# Shaping a minibinder against ERCC-1

The binder covers a stretch of the DNA excision repair protein ERCC-1 where helices and strands present hydrophobic side chains, exposed backbone and scattered charges. It has 73 residues and meets this surface mainly through two helices. All structures and binding effects described here are computed, and none has been measured.

Target sequence: MLPTSAKQSKIDTSAGMAATPSTSNSTVATAKPSSNPHSVLVHSKQRGNPILKSIQNVPLEYRDDIVPDYVVGRTSCVLYLSLKYHNLNPDYICQRLKTLGKMYDLRVLLVQVDTPEPHNALKSLTRISLLADLTMMLAWNHEEAGKIIETYKQFEKRPPDLIMERVESNPHQKLVTALTNIKPVNKTDAVTLLQTFGNLGNIITASEERLSQVIGLGPRKAKKLHKTLQEPFLSK

Starting binder: MKSKDDDDREFPGLLEELYKQQLKRLFSNQIKQFKRNGSKSKEDFSKFLSVLKPQIKLLKKQFKEFVRLLFPE

Predicted complex (target, then binder):
Amino acid sequence: MLPTSAKQSKIDTSAGMAATPSTSNSTVATAKPSSNPHSVLVHSKQRGNPILKSIQNVPLEYRDDIVPDYVVGRTSCVLYLSLKYHNLNPDYICQRLKTLGKMYDLRVLLVQVDTPEPHNALKSLTRISLLADLTMMLAWNHEEAGKIIETYKQFEKRPPDLIMERVESNPHQKLVTALTNIKPVNKTDAVTLLQTFGNLGNIITASEERLSQVIGLGPRKAKKLHKTLQEPFLSK
Amino acid sequence: MKSKDDDDREFPGLLEELYKQQLKRLFSNQIKQFKRNGSKSKEDFSKFLSVLKPQIKLLKKQFKEFVRLLFPE
Repeated sequence: MLPTSAKQSKIDTSAGMAATPSTSNSTVATAKPSSNPHSVLVHSKQRGNPILKSIQNVPLEYRDDIVPDYVVGRTSCVLYLSLKYHNLNPDYICQRLKTLGKMYDLRVLLVQVDTPEPHNALKSLTRISLLADLTMMLAWNHEEAGKIIETYKQFEKRPPDLIMERVESNPHQKLVTALTNIKPVNKTDAVTLLQTFGNLGNIITASEERLSQVIGLGPRKAKKLHKTLQEPFLSK
Repeated sequence: MKSKDDDDREFPGLLEELYKQQLKRLFSNQIKQFKRNGSKSKEDFSKFLSVLKPQIKLLKKQFKEFVRLLFPE
């Protein structure tokens, strides 16, 4: 007989590994570090997904111990969802979200629009994304889907290597200084904006009318600030 | 169950709300990273904006494609 199957015996160890669902309870804080910090971590169940062929400018590392389909940063992940699959399994994404919870700060729902009538599914997923605080991204084909994953990984790679290690002790003054780099904002305007809105995110998302109500910020300046922050994004 | 016409009238507002929420989260996440890295100068804010601009461009592209798909005219 040839059960010197030692050649194939290493297959037996993989079977044992697959039987241990220890990663199902893992949080982002307990995930093992990747061997290459520039790699996108890919859940092993994503093998055979054609979008992987479009991820060419970043390395991939396959993992069984992550909850999302892709990990693109320390606090950033991606869940992949084909609309064909969603239509056949409408509860799937909500079950994935229950397991994922808030393990990651940025949770991207990458939706492959691969059905002829996506309208109702996209409306439903928009509501789910609002409720679950997701960043929803559409891809019309596998190439675009893979590029979106690659792009999010590249966003994570850019800042750390060039920048100082110490957090500023006066964060308010740092934000004031940072805001003055946005024409037409001067230092007085930046202080007033931060006092009025509390943080930069609220300033950026504020309506033109809300900005014009800021004391000392004239209607012309408010209009120009709003255009500078929003025009390429929300031209109505 | 609600009427489909009511859903269609409300959906553009929900879509806009989603993109405002995504933009807010983007800036909040990047501000956390900016503070963590420690920054002392206007050049550092320019670098911060340069990290933000491609991400804003991506969200803008996505919003336009959502609108085109759901309201083709």

Each mutant is made from the best design so far and compared with it.

## Helix 1 and the target's acidic loops

Problem: Binder Arg25 forms a salt bridge with target Asp133. What does R25I do?

Solution: Computed binding goes up, and the replacement is kept. Ile25 rests against Asp133, though binder Gln21 loses its hydrogen bond to that residue. Compact packing may be worth more here than a flexible charge pair.

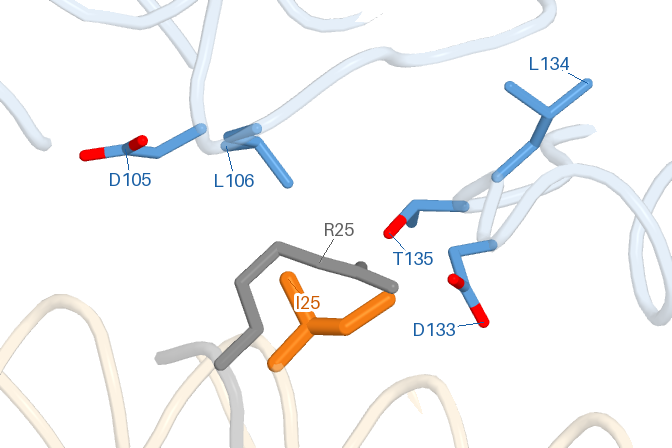
R25I, with the old side chain gray, the new one orange, and target residues including Asp133 blue. The close-ups each come from a single predicted structure, whose polar contacts are dashed; the text follows the consensus of the predictions, so the two can differ.

Problem: Binder Asn29 only grazes target Asp105 and Leu106. How does N29F fare?

Solution: It ranks higher and is carried forward. The ring lies against target Thr75, Ser76, Asp105 and Leu106, probably filling space that asparagine leaves empty. Binder Gln33 also gains a hydrogen bond to Thr75.

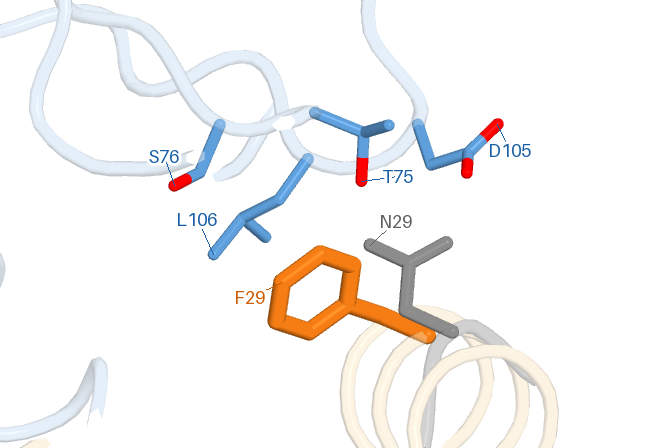
N29F beside target Thr75, Ser76, Asp105 and Leu106.

## Around target Phe155 and Leu130

Problem: Binder Gln55, in helix 2, leans on target Phe155. What follows from Q55H?

Solution: Predicted binding is unchanged, so Gln55 stays. Histidine keeps that contact and hydrogen-bonds to target Tyr152 in a shifted pose, with no evident net benefit.

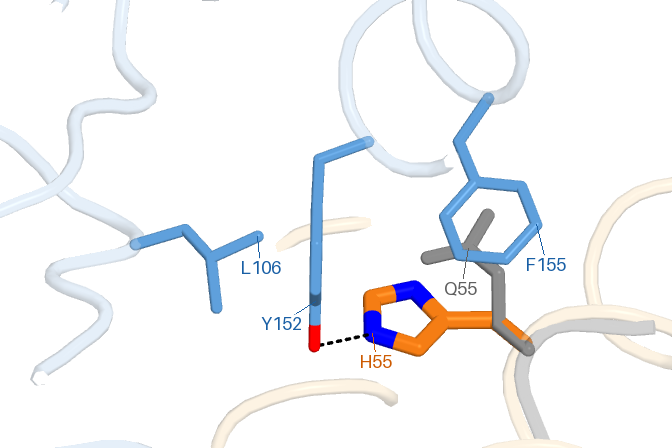
Q55H with target Tyr152 and Phe155.

Problem: Binder Glu17, in helix 1, lies against target Leu130. Does E17S matter?

Solution: The mutant ranks about level and is set aside. The binder shifts and serine hardly reaches Leu130, suggesting that this contact contributes little.

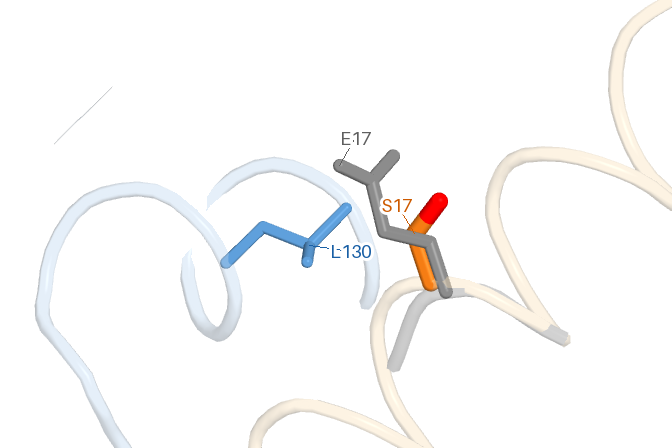
E17S near target Leu130, with the old binder overlaid on the new pose.

Problem: Binder Gln55 still touches target Phe155. What about Q55I?

Solution: The modelled interface deteriorates sharply. Isoleucine touches target Tyr152 and Phe155, but the binder moves, its Pro54 leaving Phe155 and its Leu58 leaving Tyr152. Since glutamine and histidine both serve, the site may prefer a polar side chain without branching next to the backbone.

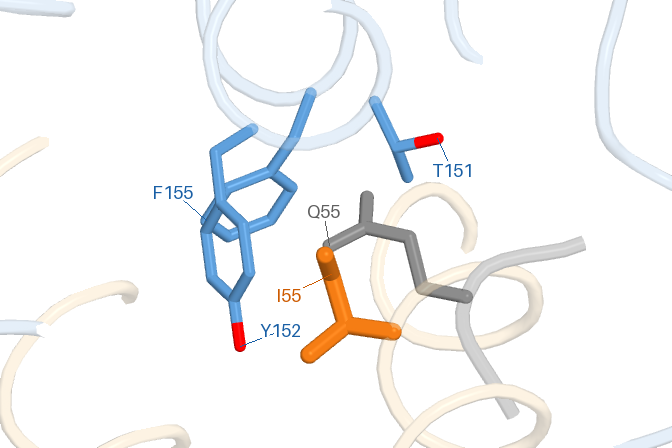
Q55I with target Thr151, Tyr152 and Phe155.

## Along helix 1

Problem: Binder Lys24 just brushes target Asn202. What does K24S change?

Solution: Computed binding holds steady, and Lys24 stays. The pose shifts and serine finds no lasting contact, as might be expected at a peripheral position.

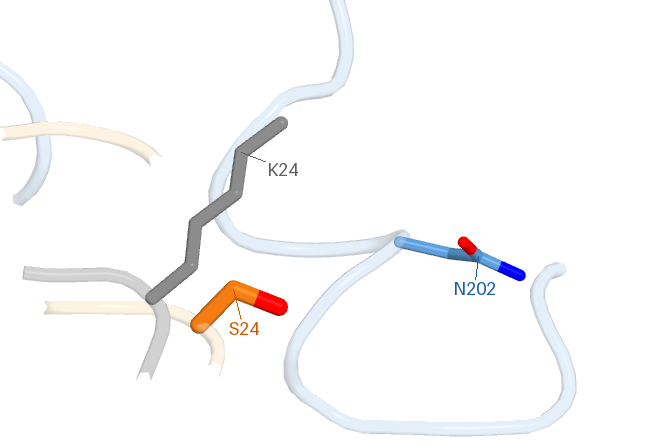
K24S near target Asn202.

Problem: Binder Phe27 sits against target Ile204. How does F27L compare?

Solution: It ranks about the same and is not kept. Leucine meets target Gly201 instead, so the ring seems dispensable.

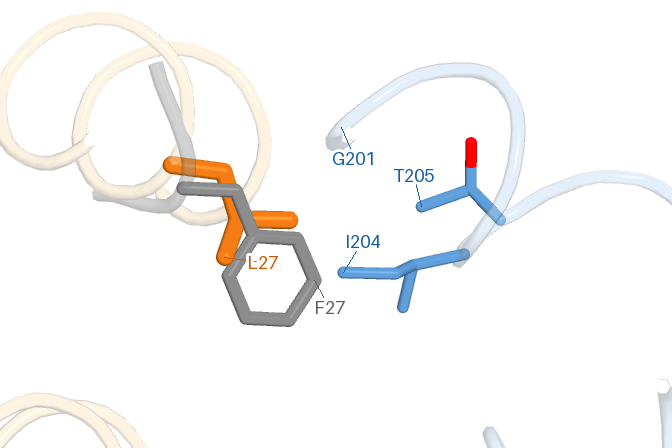
F27L with target Gly201, Ile204 and Thr205.

Problem: Binder Leu14 contacts target Leu130. What happens with L14N?

Solution: Predicted binding is essentially unchanged, and Leu14 remains. Asparagine still reaches Leu130. In the shifted pose, binder Asp7 and Asp8 lose salt bridges to target Arg127 and Lys123, perhaps offset by binder Phe63 meeting target Phe233.

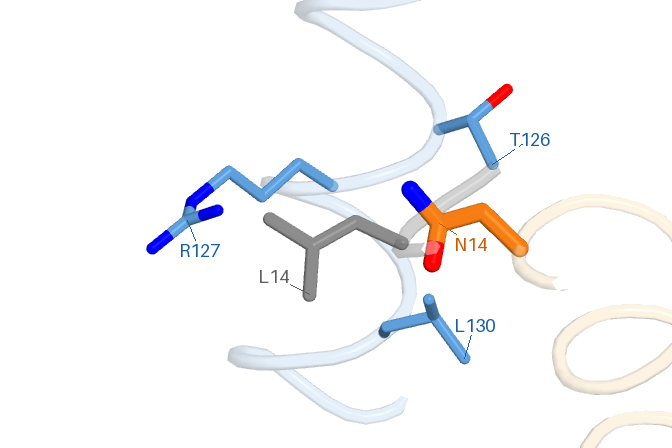
L14N with target Thr126, Arg127 and Leu130.

Problem: Binder Gln22 touches target Thr135 and hydrogen-bonds to the Met136 backbone, while binder Lys32 forms a salt bridge with target Asp105. What does Q22N+K32L do?

Solution: Computed binding goes down steeply. Asn22 bonds to the backbone of target Leu134 and Met136, but Leu32 scarcely reaches Asp105 and the binder shifts. The lost salt bridge, the shorter amide or both could be responsible.

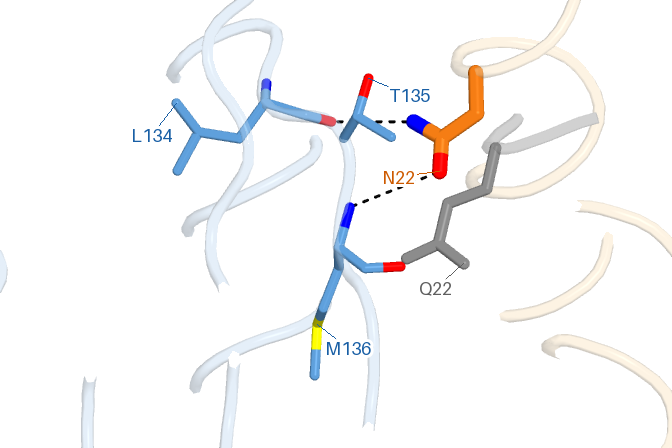
Q22N with target Leu134, Thr135 and Met136.

Problem: Binder Arg36 pairs with target Asp105 but lies near the like charge of target Arg74. Where does R36D rank?

Solution: It roughly ties with the best design so far, which keeps Arg36. Aspartate makes no stable contact, so losing an attraction and a repulsion together may cancel out.

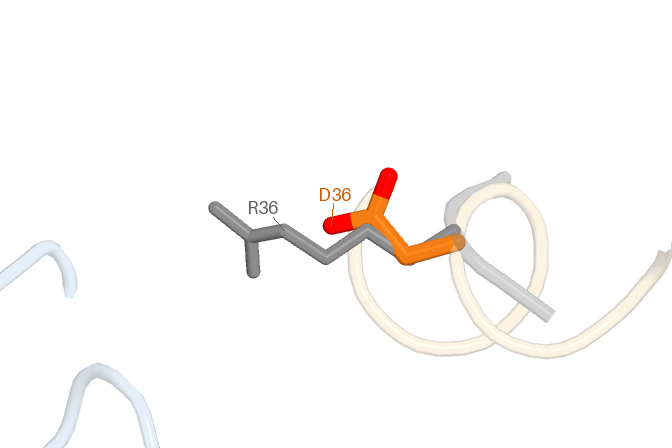
R36D, with the old binder overlaid on the new pose and no target residue close enough to draw.

Problem: Binder Ile25 rests against target Asp133. What is the effect of I25D?

Solution: It is predicted to impair binding severely, and the binder can no longer be placed reliably. Repulsion from Asp133, which neither arginine nor isoleucine would suffer, is a likely cause.

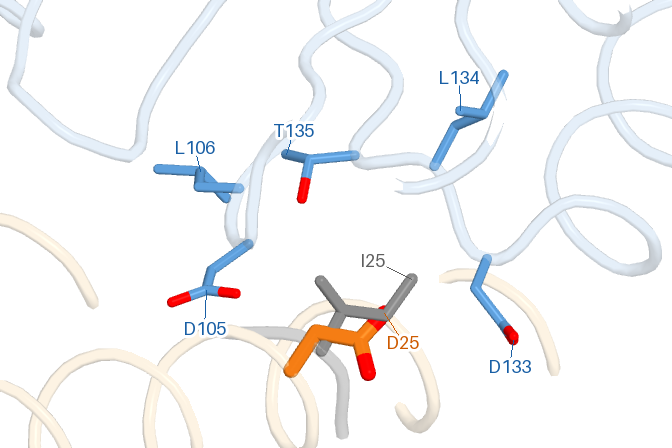
I25D with target Asp105, Leu106 and Asp133.

Problem: Binder Leu14 still lies beside target Leu130. How does L14Q fare?

Solution: The ranking hardly moves, and leucine is retained. Glutamine keeps the contact in a shifted pose. As with asparagine, the position appears not to need a hydrophobic residue.

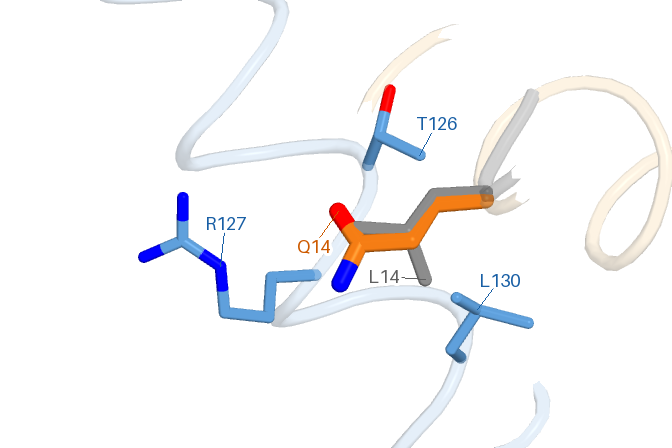
L14Q with target Thr126, Arg127 and Leu130, the old binder overlaid on the new pose.

Problem: Binder Gln21 lies on target Leu130 and hydrogen-bonds to target Asp133 and the backbone of Ser129 and Leu130. What comes of Q21Y?

Solution: Predicted binding is greatly reduced, and no dependable pose emerges. A bulky tyrosine probably cannot reproduce the amide's hydrogen bonds in this space.

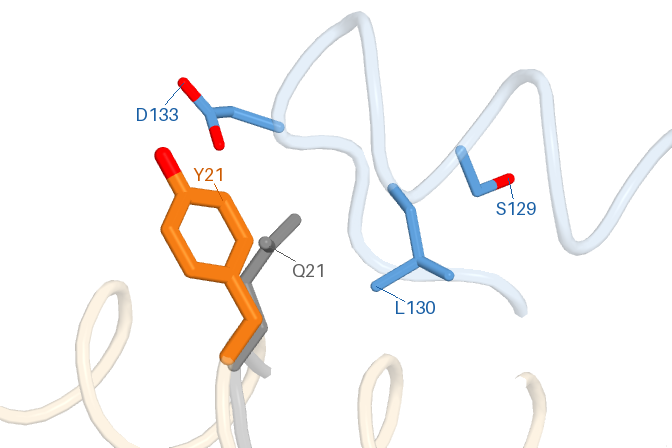
Q21Y overlaid on the earlier design's pose, with target Ser129, Leu130 and Asp133.

Problem: Binder Phe27 touches target Ile204. What does F27K bring?

Solution: Computed binding stays about level, so Phe27 remains. The binder shifts and lysine lies against target Phe233, again suggesting a permissive position.

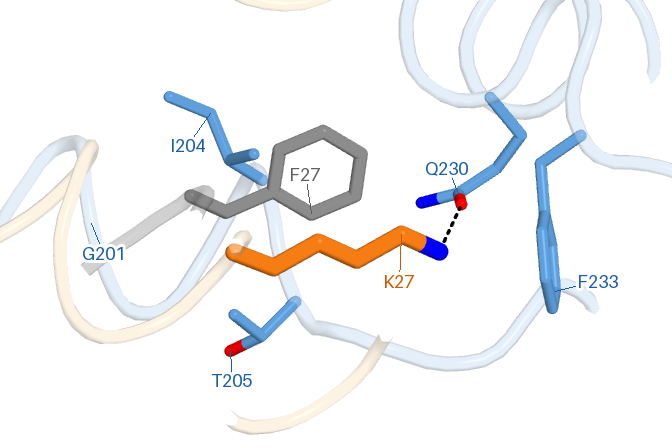
F27K with target Gly201, Ile204 and Phe233.

## The hydrophobic patch around target Met136

Problem: Binder Leu18 nestles among target Thr126, Ser129, Leu130 and Met136, and binder Leu59 touches target Met137. How does L18V+L59V rank?

Solution: It ranks far lower, with no trustworthy placement of the binder. Valine is shorter and less suited to helices, so packing may suffer. Neither replacement is tested alone, so the blame cannot be divided.

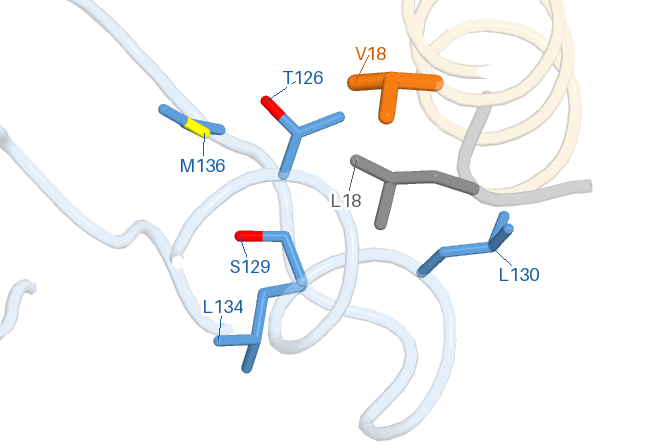
L18V with target Thr126, Ser129, Leu130 and Met136.

Problem: Binder Lys4, in a loop, skims target Asn120, while binder Phe66, in helix 2, presses on target Leu122, Met136 and Leu138. What does K4M+F66N do?

Solution: The modelled interface improves, and both replacements are kept. Met4 has no lasting contact, whereas Asn66 touches Leu138 and hydrogen-bonds to target Trp140. The pose shifts, bringing binder Phe11 onto target His119 and Leu122. The new bond and repacking may explain the gain, but neither replacement can be credited alone.

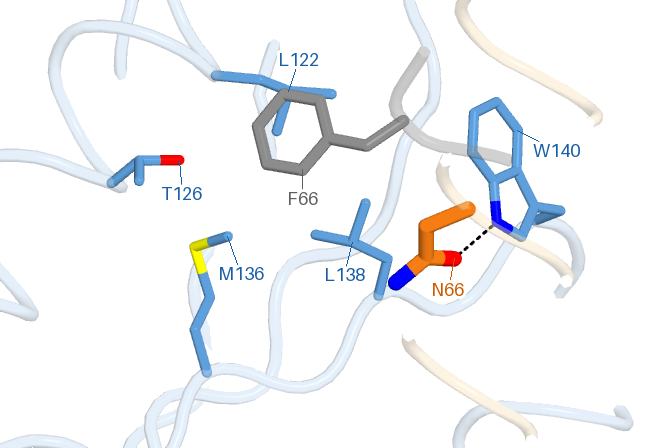
F66N with target Leu122, Met136, Leu138 and Trp140.

## The whole interface

The best design overall carries K4M+R25I+N29F+F66N. It ranks far higher than the start, and its interface is predicted with confidence.

Final binder: MKSMDDDDREFPGLLEELYKQQLKILFSFQIKQFKRNGSKSKEDFSKFLSVLKPQIKLLKKQFKENVRLLFPE

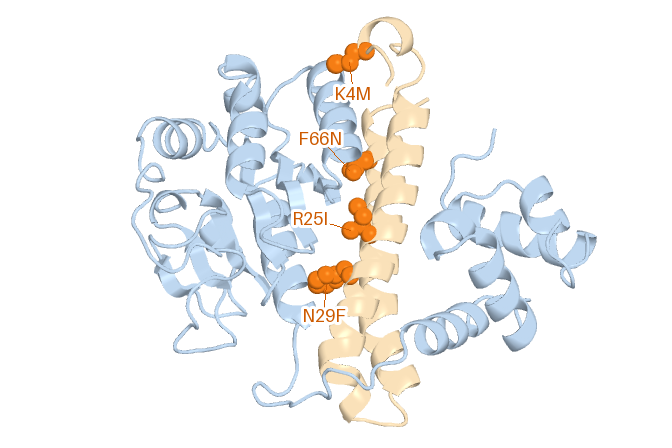
The final complex, with the target pale blue, the binder pale orange and the changed side chains as orange spheres.

On helix 1, the predictions favor a compact hydrophobic residue at binder position 25, beside target Asp133, and an aromatic ring at 29, against target Asp105 and Leu106. They also favor the hydrogen-bonding amide of binder Gln21. On helix 2, glutamine or histidine suits position 55, next to target Phe155.

Evidence from paired replacements is less specific. It supports keeping binder Leu18 with Leu59 and Gln22 with Lys32, and adopting Asn66 with Met4. Binder positions 14, 17, 24, 27 and 36 tolerate the replacements tried, without predicted gain.

The predictions argue against an acid at binder position 25, tyrosine at 21, isoleucine at 55, and shortening both leucines at 18 and 59 to valine.